Designing a minibinder against FliW

This site on the flagellar assembly factor FliW, from Alicyclobacillaceae, posed a mixed chemical problem. Aromatic and aliphatic side chains lay among charged residues and exposed backbone, so a binder had to cover greasy surface while compensating polar groups for the water they lost. All structures and effects described here were predicted, and none was measured.

The target sequence: MLIHTTRFGNLEVGDQQVLTFPKGLPGFEDLKRYVMIELEEYQPFLFMQSLEDPDLTFILMDPYPYVSDYPNRDTIRKEAGWDTVETGHILVRVIATIARNGVITLNLLAPILIHTRNNTGEQVILHAFNHLSFRYPLVMTCLKESTEVQGSCSY

The starting 64-residue minibinder: MSKRIRTYWVAGYKDADWPDPHSPRSVIVLPGIKTKKEAREKYHSIVPSVPFDDIDATRIEVEA

A model of the two together, with the target as the first chain:
Amino acid sequence: MLIHTTRFGNLEVGDQQVLTFPKGLPGFEDLKRYVMIELEEYQPFLFMQSLEDPDLTFILMDPYPYVSDYPNRDTIRKEAGWDTVETGHILVRVIATIARNGVITLNLLAPILIHTRNNTGEQVILHAFNHLSFRYPLVMTCLKESTEVQGSCSY
Amino acid sequence: MSKRIRTYWVAGYKDADWPDPHSPRSVIVLPGIKTKKEAREKYHSIVPSVPFDDIDATRIEVEA
Repeated sequence: MLIHTTRFGNLEVGDQQVLTFPKGLPGFEDLKRYVMIELEEYQPFLFMQSLEDPDLTFILMDPYPYVSDYPNRDTIRKEAGWDTVETGHILVRVIATIARNGVITLNLLAPILIHTRNNTGEQVILHAFNHLSFRYPLVMTCLKESTEVQGSCSY
Repeated sequence: MSKRIRTYWVAGYKDADWPDPHSPRSVIVLPGIKTKKEAREKYHSIVPSVPFDDIDATRIEVEA
């Protein structure tokens, strides 16, 4: 099908690409169908585009490369009540926001879970992990010296 | 293989906290843009309901 998006123009979407959120997302419960947009020029960002609202796009990231102690998929599976879904069929993504000062923040407390075999998703709150931040800042640490052309950076 | 630092311009409405994804005023990532002015112009073309003077842009770095 052809869909119109504000940010990405017109996209051709096949049935196997449609992600269905049976409960919608908090604040957007009536919007149930999305497509994941993953393009090399936007790495590491992924975009979850509504099929129903051309203006609605979520910025997502894989939390695991950036948050070394983030709960593993099996733990998240059990907390979310996805007992019938094998851990290997679950993707974990987090909503990223970019503040005006350029700081990227991650919603670690409420990940988006995607069932890769049936293309369904749910945003869940990890209540047992209430120490996790809704706005976890990604802070790069760089080693720079006045005589060097480039510094090294890490999270 | 070492990770790479990616640089992007991002733009959004100047008075918004840029966390609201349901709003066209939310932040947009703009690859291939070289200046703040170009970023604001691109955002305005995407979200014409936000006047140009109300658009802010910043450069970000992220390890990929």

Each mutant was made from the best design so far, called the template. Residues belong to the binder unless marked as the target's or FliW's.

Mutant 1. Predicted affinity for the Pro21→Asp variant went up. The loop proline had rested against target Leu56 and Phe58, whereas the aspartate found no steady partner. Its neighbours did: Pro19 met target Ala99, Asp20 formed a salt bridge with target Arg135, and the Pro24 backbone hydrogen-bonded to target Arg7, although His22 left target Phe28. Removing the rigid ring may have let the loop settle differently. This mutant became the template.

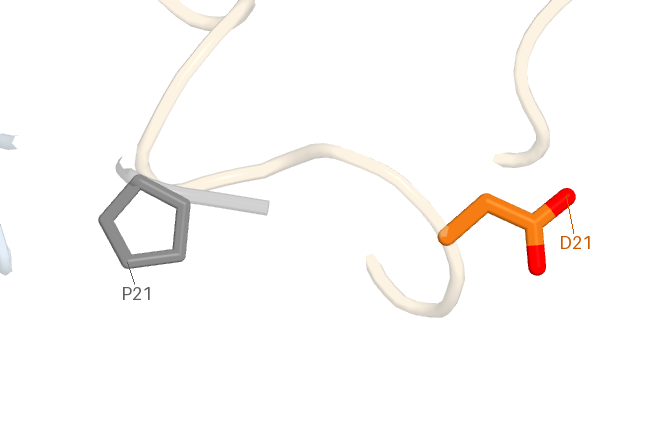
Pro21→Asp, with the old binder laid onto the new pose, the old side chain gray and the new one orange; target residues, blue in close-ups, are too distant to appear. Throughout, dashed lines are the polar contacts of just the one model drawn; the text follows the consensus of the predictions, so the two can differ.

Mutant 2. With Lys14→Arg/Ile60→Met introduced, computed affinity fell sharply. Loop residue Lys14 had made a backbone hydrogen bond to target Arg100. The new arginine brought like charge close to that residue, whose salt bridge with Asp56 disappeared. In the third strand, methionine kept isoleucine's partners. Repulsion was a plausible cause, but neither mutation was tested alone.

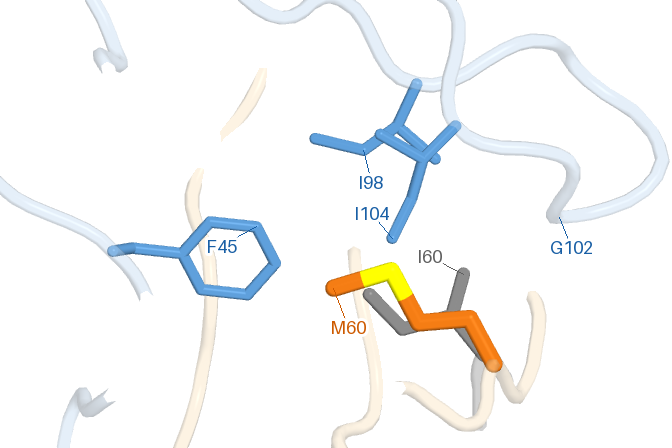
Ile60→Met among target Phe45, Ile98, Gly102 and Ile104.

Mutant 3. The modelled effect of Ile5→Leu/Glu63→Lys on binding was negative. In the first strand, leucine lost isoleucine's contact with target Met140. In the third, Lys63 retained a backbone hydrogen bond to target Tyr66 but gave up both bonding and packing with target Tyr155. Either loss could have mattered.

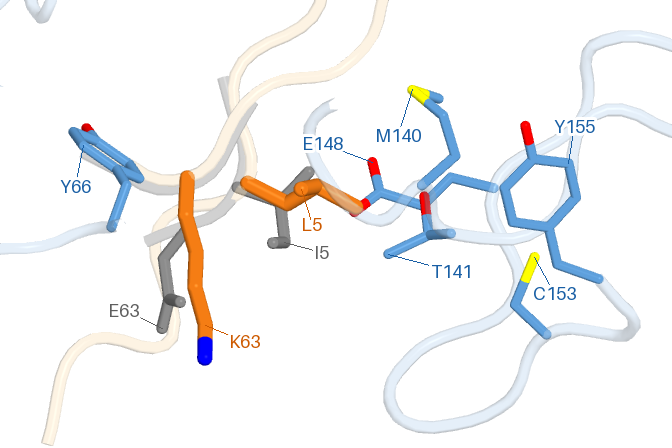
Ile5→Leu/Glu63→Lys, with target residues including Tyr66, Met140 and Tyr155.

Mutant 4. Lys14→Pro left predicted binding about the same. The backbone hydrogen bond to target Arg100 gave way to packing, and Asp56 also settled against that arginine. The lysine therefore seemed dispensable, but with no clear gain the template was unchanged.

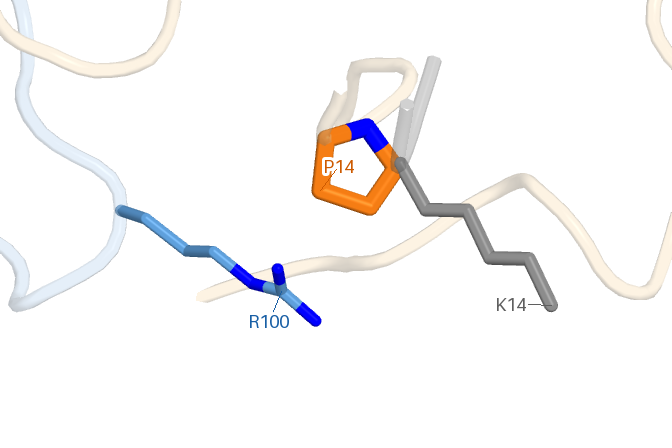
Lys14→Pro beside target Arg100.

Mutant 5. For computed binding, Ala16→Gly was roughly neutral and was not kept. Either residue at this loop position only grazed target Arg100. Asp56 gained packing on that arginine while Pro19 left target Ala99. The alanine's methyl group apparently contributed little.

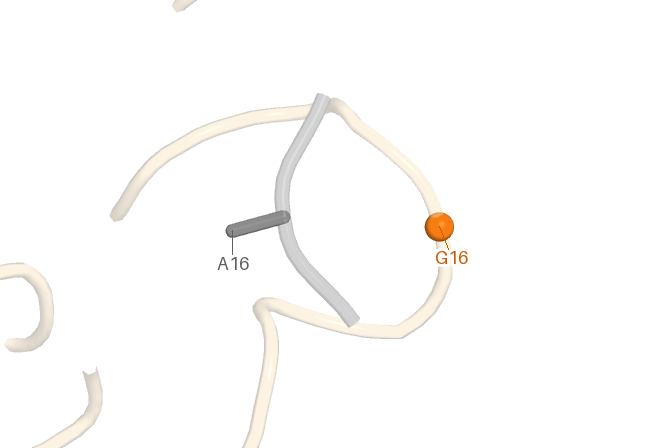
Ala16→Gly, with the old binder laid onto the new pose and no target residue near enough to draw.

Mutant 6. Judged against the template, Arg25→Ser/Ser26→Met reduced predicted binding. Loop residue Arg25 had paired with target Asp53 and leaned on target Leu56; the short, neutral serine did neither. Met26 reached target Thr6, Arg7 and Asp55, where serine had merely brushed Arg7, but the Asp20 salt bridge and Pro24's backbone hydrogen bonds were lost. The added packing apparently could not cover these losses.

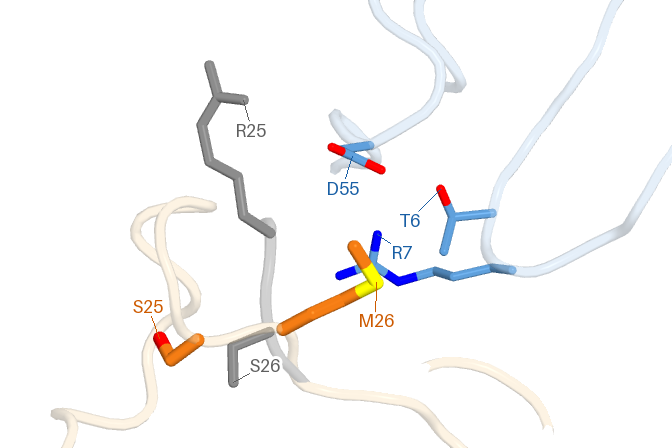
Arg25→Ser/Ser26→Met near target Thr6, Arg7 and Asp55, with the old binder laid onto the new pose.

Mutant 7. Predicted affinity for the Arg25→Trp/Pro31→Asn variant went down steeply. Tryptophan lay against target Asp55, abandoning arginine's contacts with target Asp53 and Leu56. In another loop, Asn31 kept proline's packing on target Glu41 and Tyr42 and added a backbone hydrogen bond to the latter. Thr58 also lost its hold on target Arg100. Bulk seemed no substitute for charge at position 25, though Asn31 may have shared the blame.

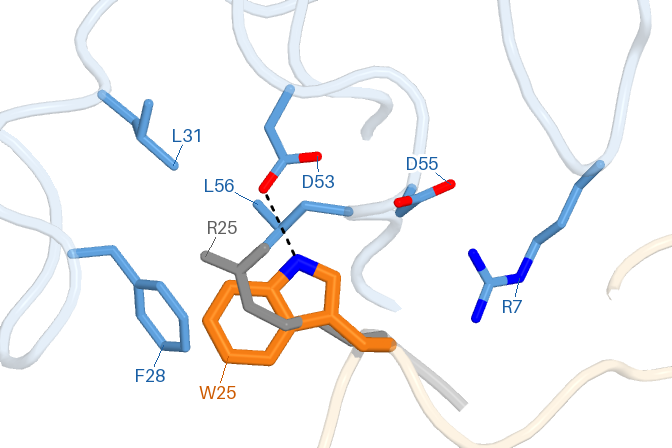
Arg25→Trp, with target residues including Asp53, Asp55 and Leu56.

Mutant 8. With Ile60→Leu/Ala64→Val introduced, modelled affinity fell. Both sat in the third strand. Leucine touched the same largely hydrophobic patch as isoleucine, while valine kept alanine's contact with target Gln43 but lost target Pro44. That loss may have mattered, as may removing isoleucine's strand-favoring beta branch.

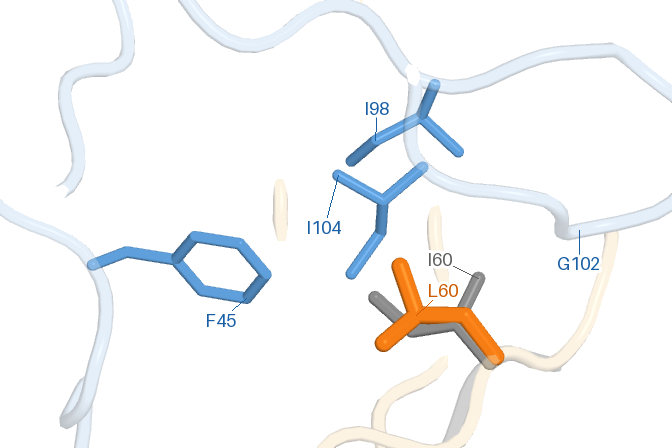
Ile60→Leu among target Phe45, Ile98, Gly102 and Ile104.

Mutant 9. The predicted effect of Arg25→Pro on binding was strongly negative. The salt bridge to target Asp53 and the packing on target Leu56 vanished, and neighbouring Pro24 let go of target Arg7 and Leu56. This single mutation pointed directly to position 25, although proline may have distorted the loop as well as removing its charge.

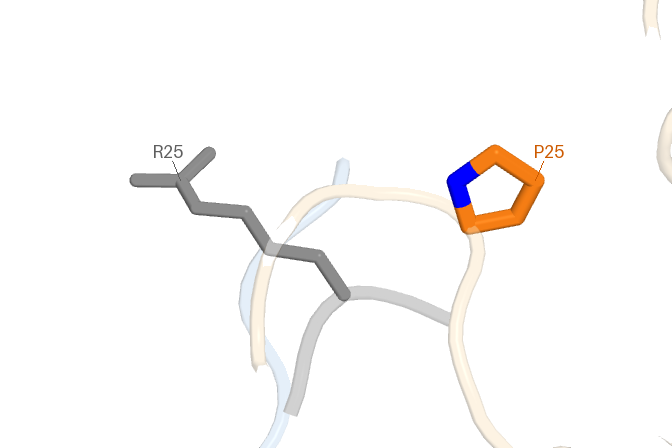
Arg25→Pro, with the old binder laid onto the new pose and no target residue near enough to draw.

Mutant 10. Pro19→Leu/Glu63→Asp roughly preserved computed binding. Proline had touched target Ile98 and Ala99; leucine touched target Ala99, Thr105 and Arg135, hydrogen-bonding to the last through its backbone. However, Asp20 lost its salt bridge to that arginine. Asp63 kept glutamate's contacts. Gains and losses seemed to cancel, and the template stayed as it was.

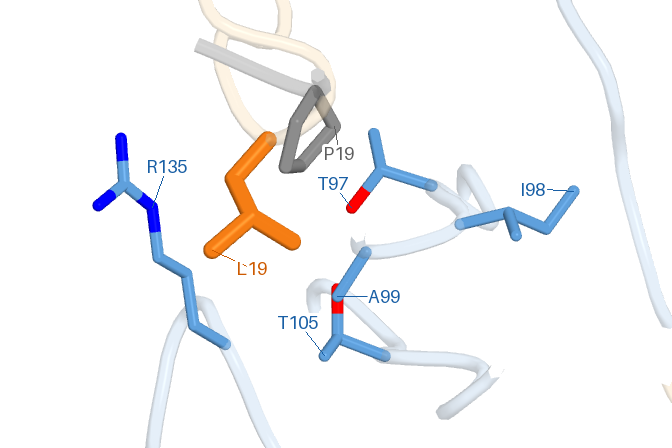
Pro19→Leu, with target residues including Ala99, Thr105 and Arg135.

Mutant 11. For predicted binding, Tyr8→Leu was highly detrimental. From the first strand, tyrosine had packed against target Tyr42, Gln43 and Phe45 while hydrogen-bonding to the backbone of target Glu41 and Gln43. Leucine, with neither ring nor hydroxyl, retained only target Phe45, and third-strand contacts loosened too. Hydrophobicity alone appeared insufficient.

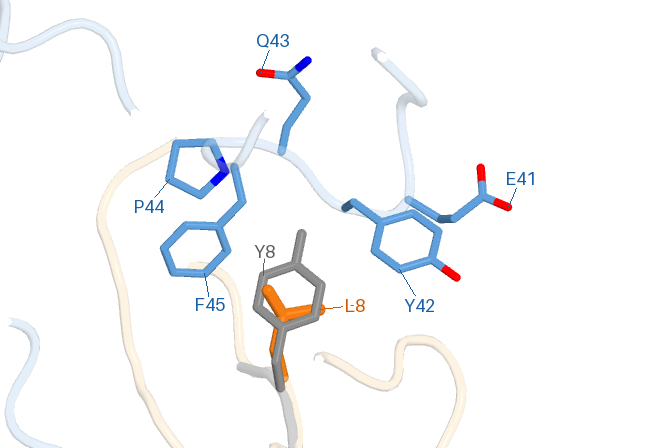
Tyr8→Leu beside target Glu41, Tyr42, Gln43, Pro44 and Phe45.

Mutant 12. Relative to the template, Tyr8→Val greatly reduced modelled binding. The small valine held none of tyrosine's contacts. Arg6 picked up hydrogen bonds to the backbone of target Glu41 and Gln43 but lost its salt bridge to target Glu40. Valine generally suits strands, so the problem was probably the missing reach and hydroxyl.

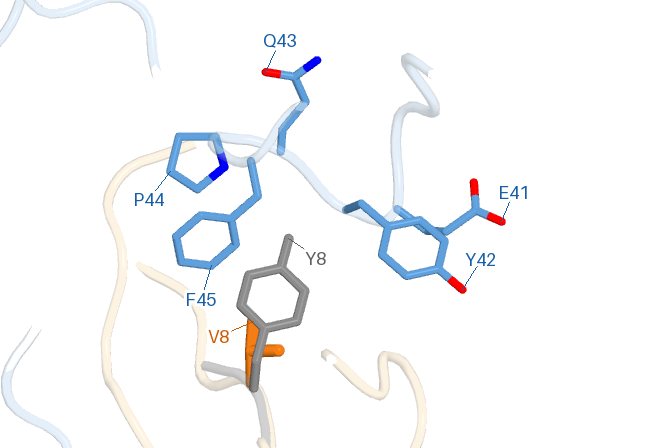
Tyr8→Val beside target Glu41, Tyr42, Gln43, Pro44 and Phe45.

Mutant 13. Predicted affinity for the Ala16→Pro/Asp56→Glu variant went up greatly. Pro16 made no steady contact where alanine had grazed target Arg100, and Glu56, in the third strand, kept aspartate's salt bridge to it. Nearby, the backbones of Trp18, Pro19 and Asp20 gained hydrogen bonds to that arginine, while Lys14 lost its own. Proline may have shaped the loop, or the longer glutamate may have repositioned the arginine. Both mutations entered the template.

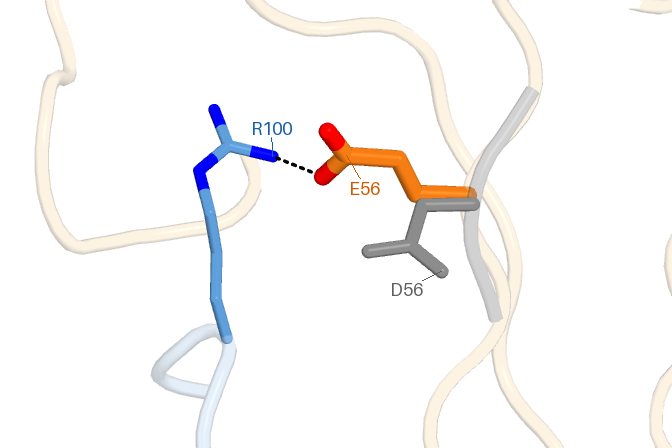
Asp56→Glu beside target Arg100.

Mutant 14. With Glu61→Ile introduced, computed affinity fell sharply. This third-strand residue only skimmed FliW, at target Ile104 before and target Met140 after, so its own contacts did not explain the result. The backbones of Trp18, Pro19 and Asp21 lost hydrogen bonds to target Arg100, suggesting an indirect effect.

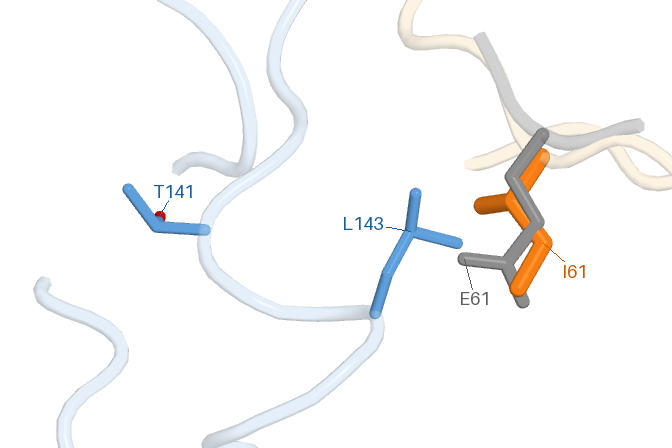
Glu61→Ile near target Thr141 and Leu143.

Mutant 15. The modelled effect of Asp21→Pro/Glu56→Asp on binding was strongly negative. By now Asp21 packed against target Thr97 and Ala99, bonded through its backbone to target Arg100, and formed a salt bridge with target Arg135. Proline merely rested on the latter. Asp56 maintained the salt bridge to target Arg100, but the backbone bonds from residues 18 to 20 disappeared. Pro16, still present, apparently could not sustain that network alone.

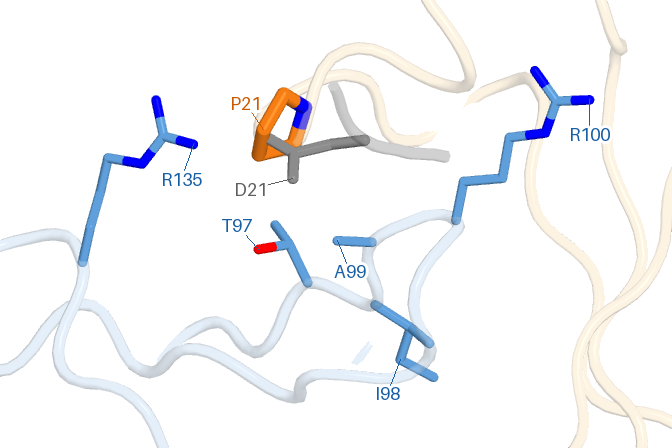
Asp21→Pro with target Thr97, Ile98, Ala99, Arg100 and Arg135.

Mutant 16. Arg6→Val/Lys14→Asp diminished predicted binding. In the first strand, Arg6 had held target Glu40 by a salt bridge and a hydrogen bond to its backbone; valine only brushed target Gln43 and Pro44. Asp14 replaced lysine's packing on target Arg100 with a salt bridge, but Asp21 lost its backbone bond there. The new charge pair seemingly failed to repay these losses.

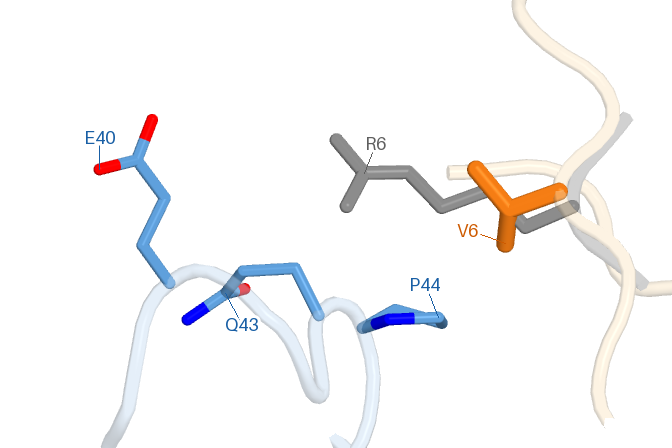
Arg6→Val near target Glu40, Gln43 and Pro44.

The best design was mutant 13, which carried Ala16→Pro/Pro21→Asp/Asp56→Glu. It was predicted to bind far better than the starting design, with a confidently modelled interface.

Its sequence: MSKRIRTYWVAGYKDPDWPDDHSPRSVIVLPGIKTKKEAREKYHSIVPSVPFDDIEATRIEVEA

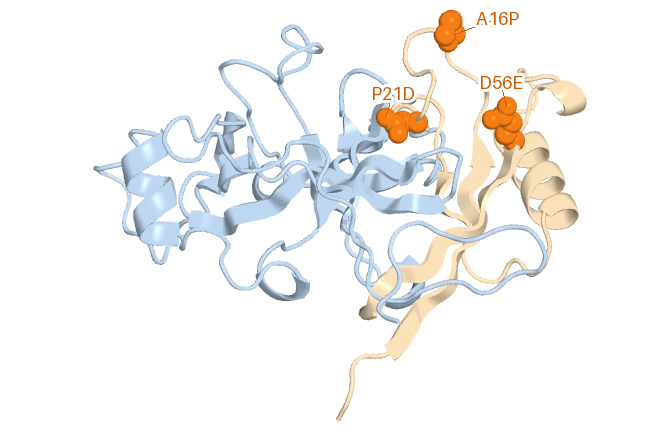
The whole final complex, with the target pale blue, the binder pale orange and side chains that differ from the start as orange spheres.

Taken together, the predictions favored a binder that combined packing with well-placed polar groups. Position 8 called for tyrosine, with its ring against target Tyr42 and Phe45 and its hydroxyl reaching FliW's backbone. Position 25 did best as arginine, long enough to lie along target Leu56 and pair with target Asp53. Arg6 opposite target Glu40, and Ile60 against target Phe45, Ile98 and Ile104, also looked worth keeping, though the evidence came only from double mutants.

Around target Arg100, the predictions favored hydrogen bonds from the backbone of loop residues 18 to 21, plus an acidic side chain at position 56. That arrangement appeared with Pro16, Asp21 and Glu56 together. They disfavored aliphatic replacements for Tyr8, removal of Arg25, isoleucine in place of the seemingly peripheral Glu61 and, more tentatively, an arginine at position 14 crowding FliW's own positive charge.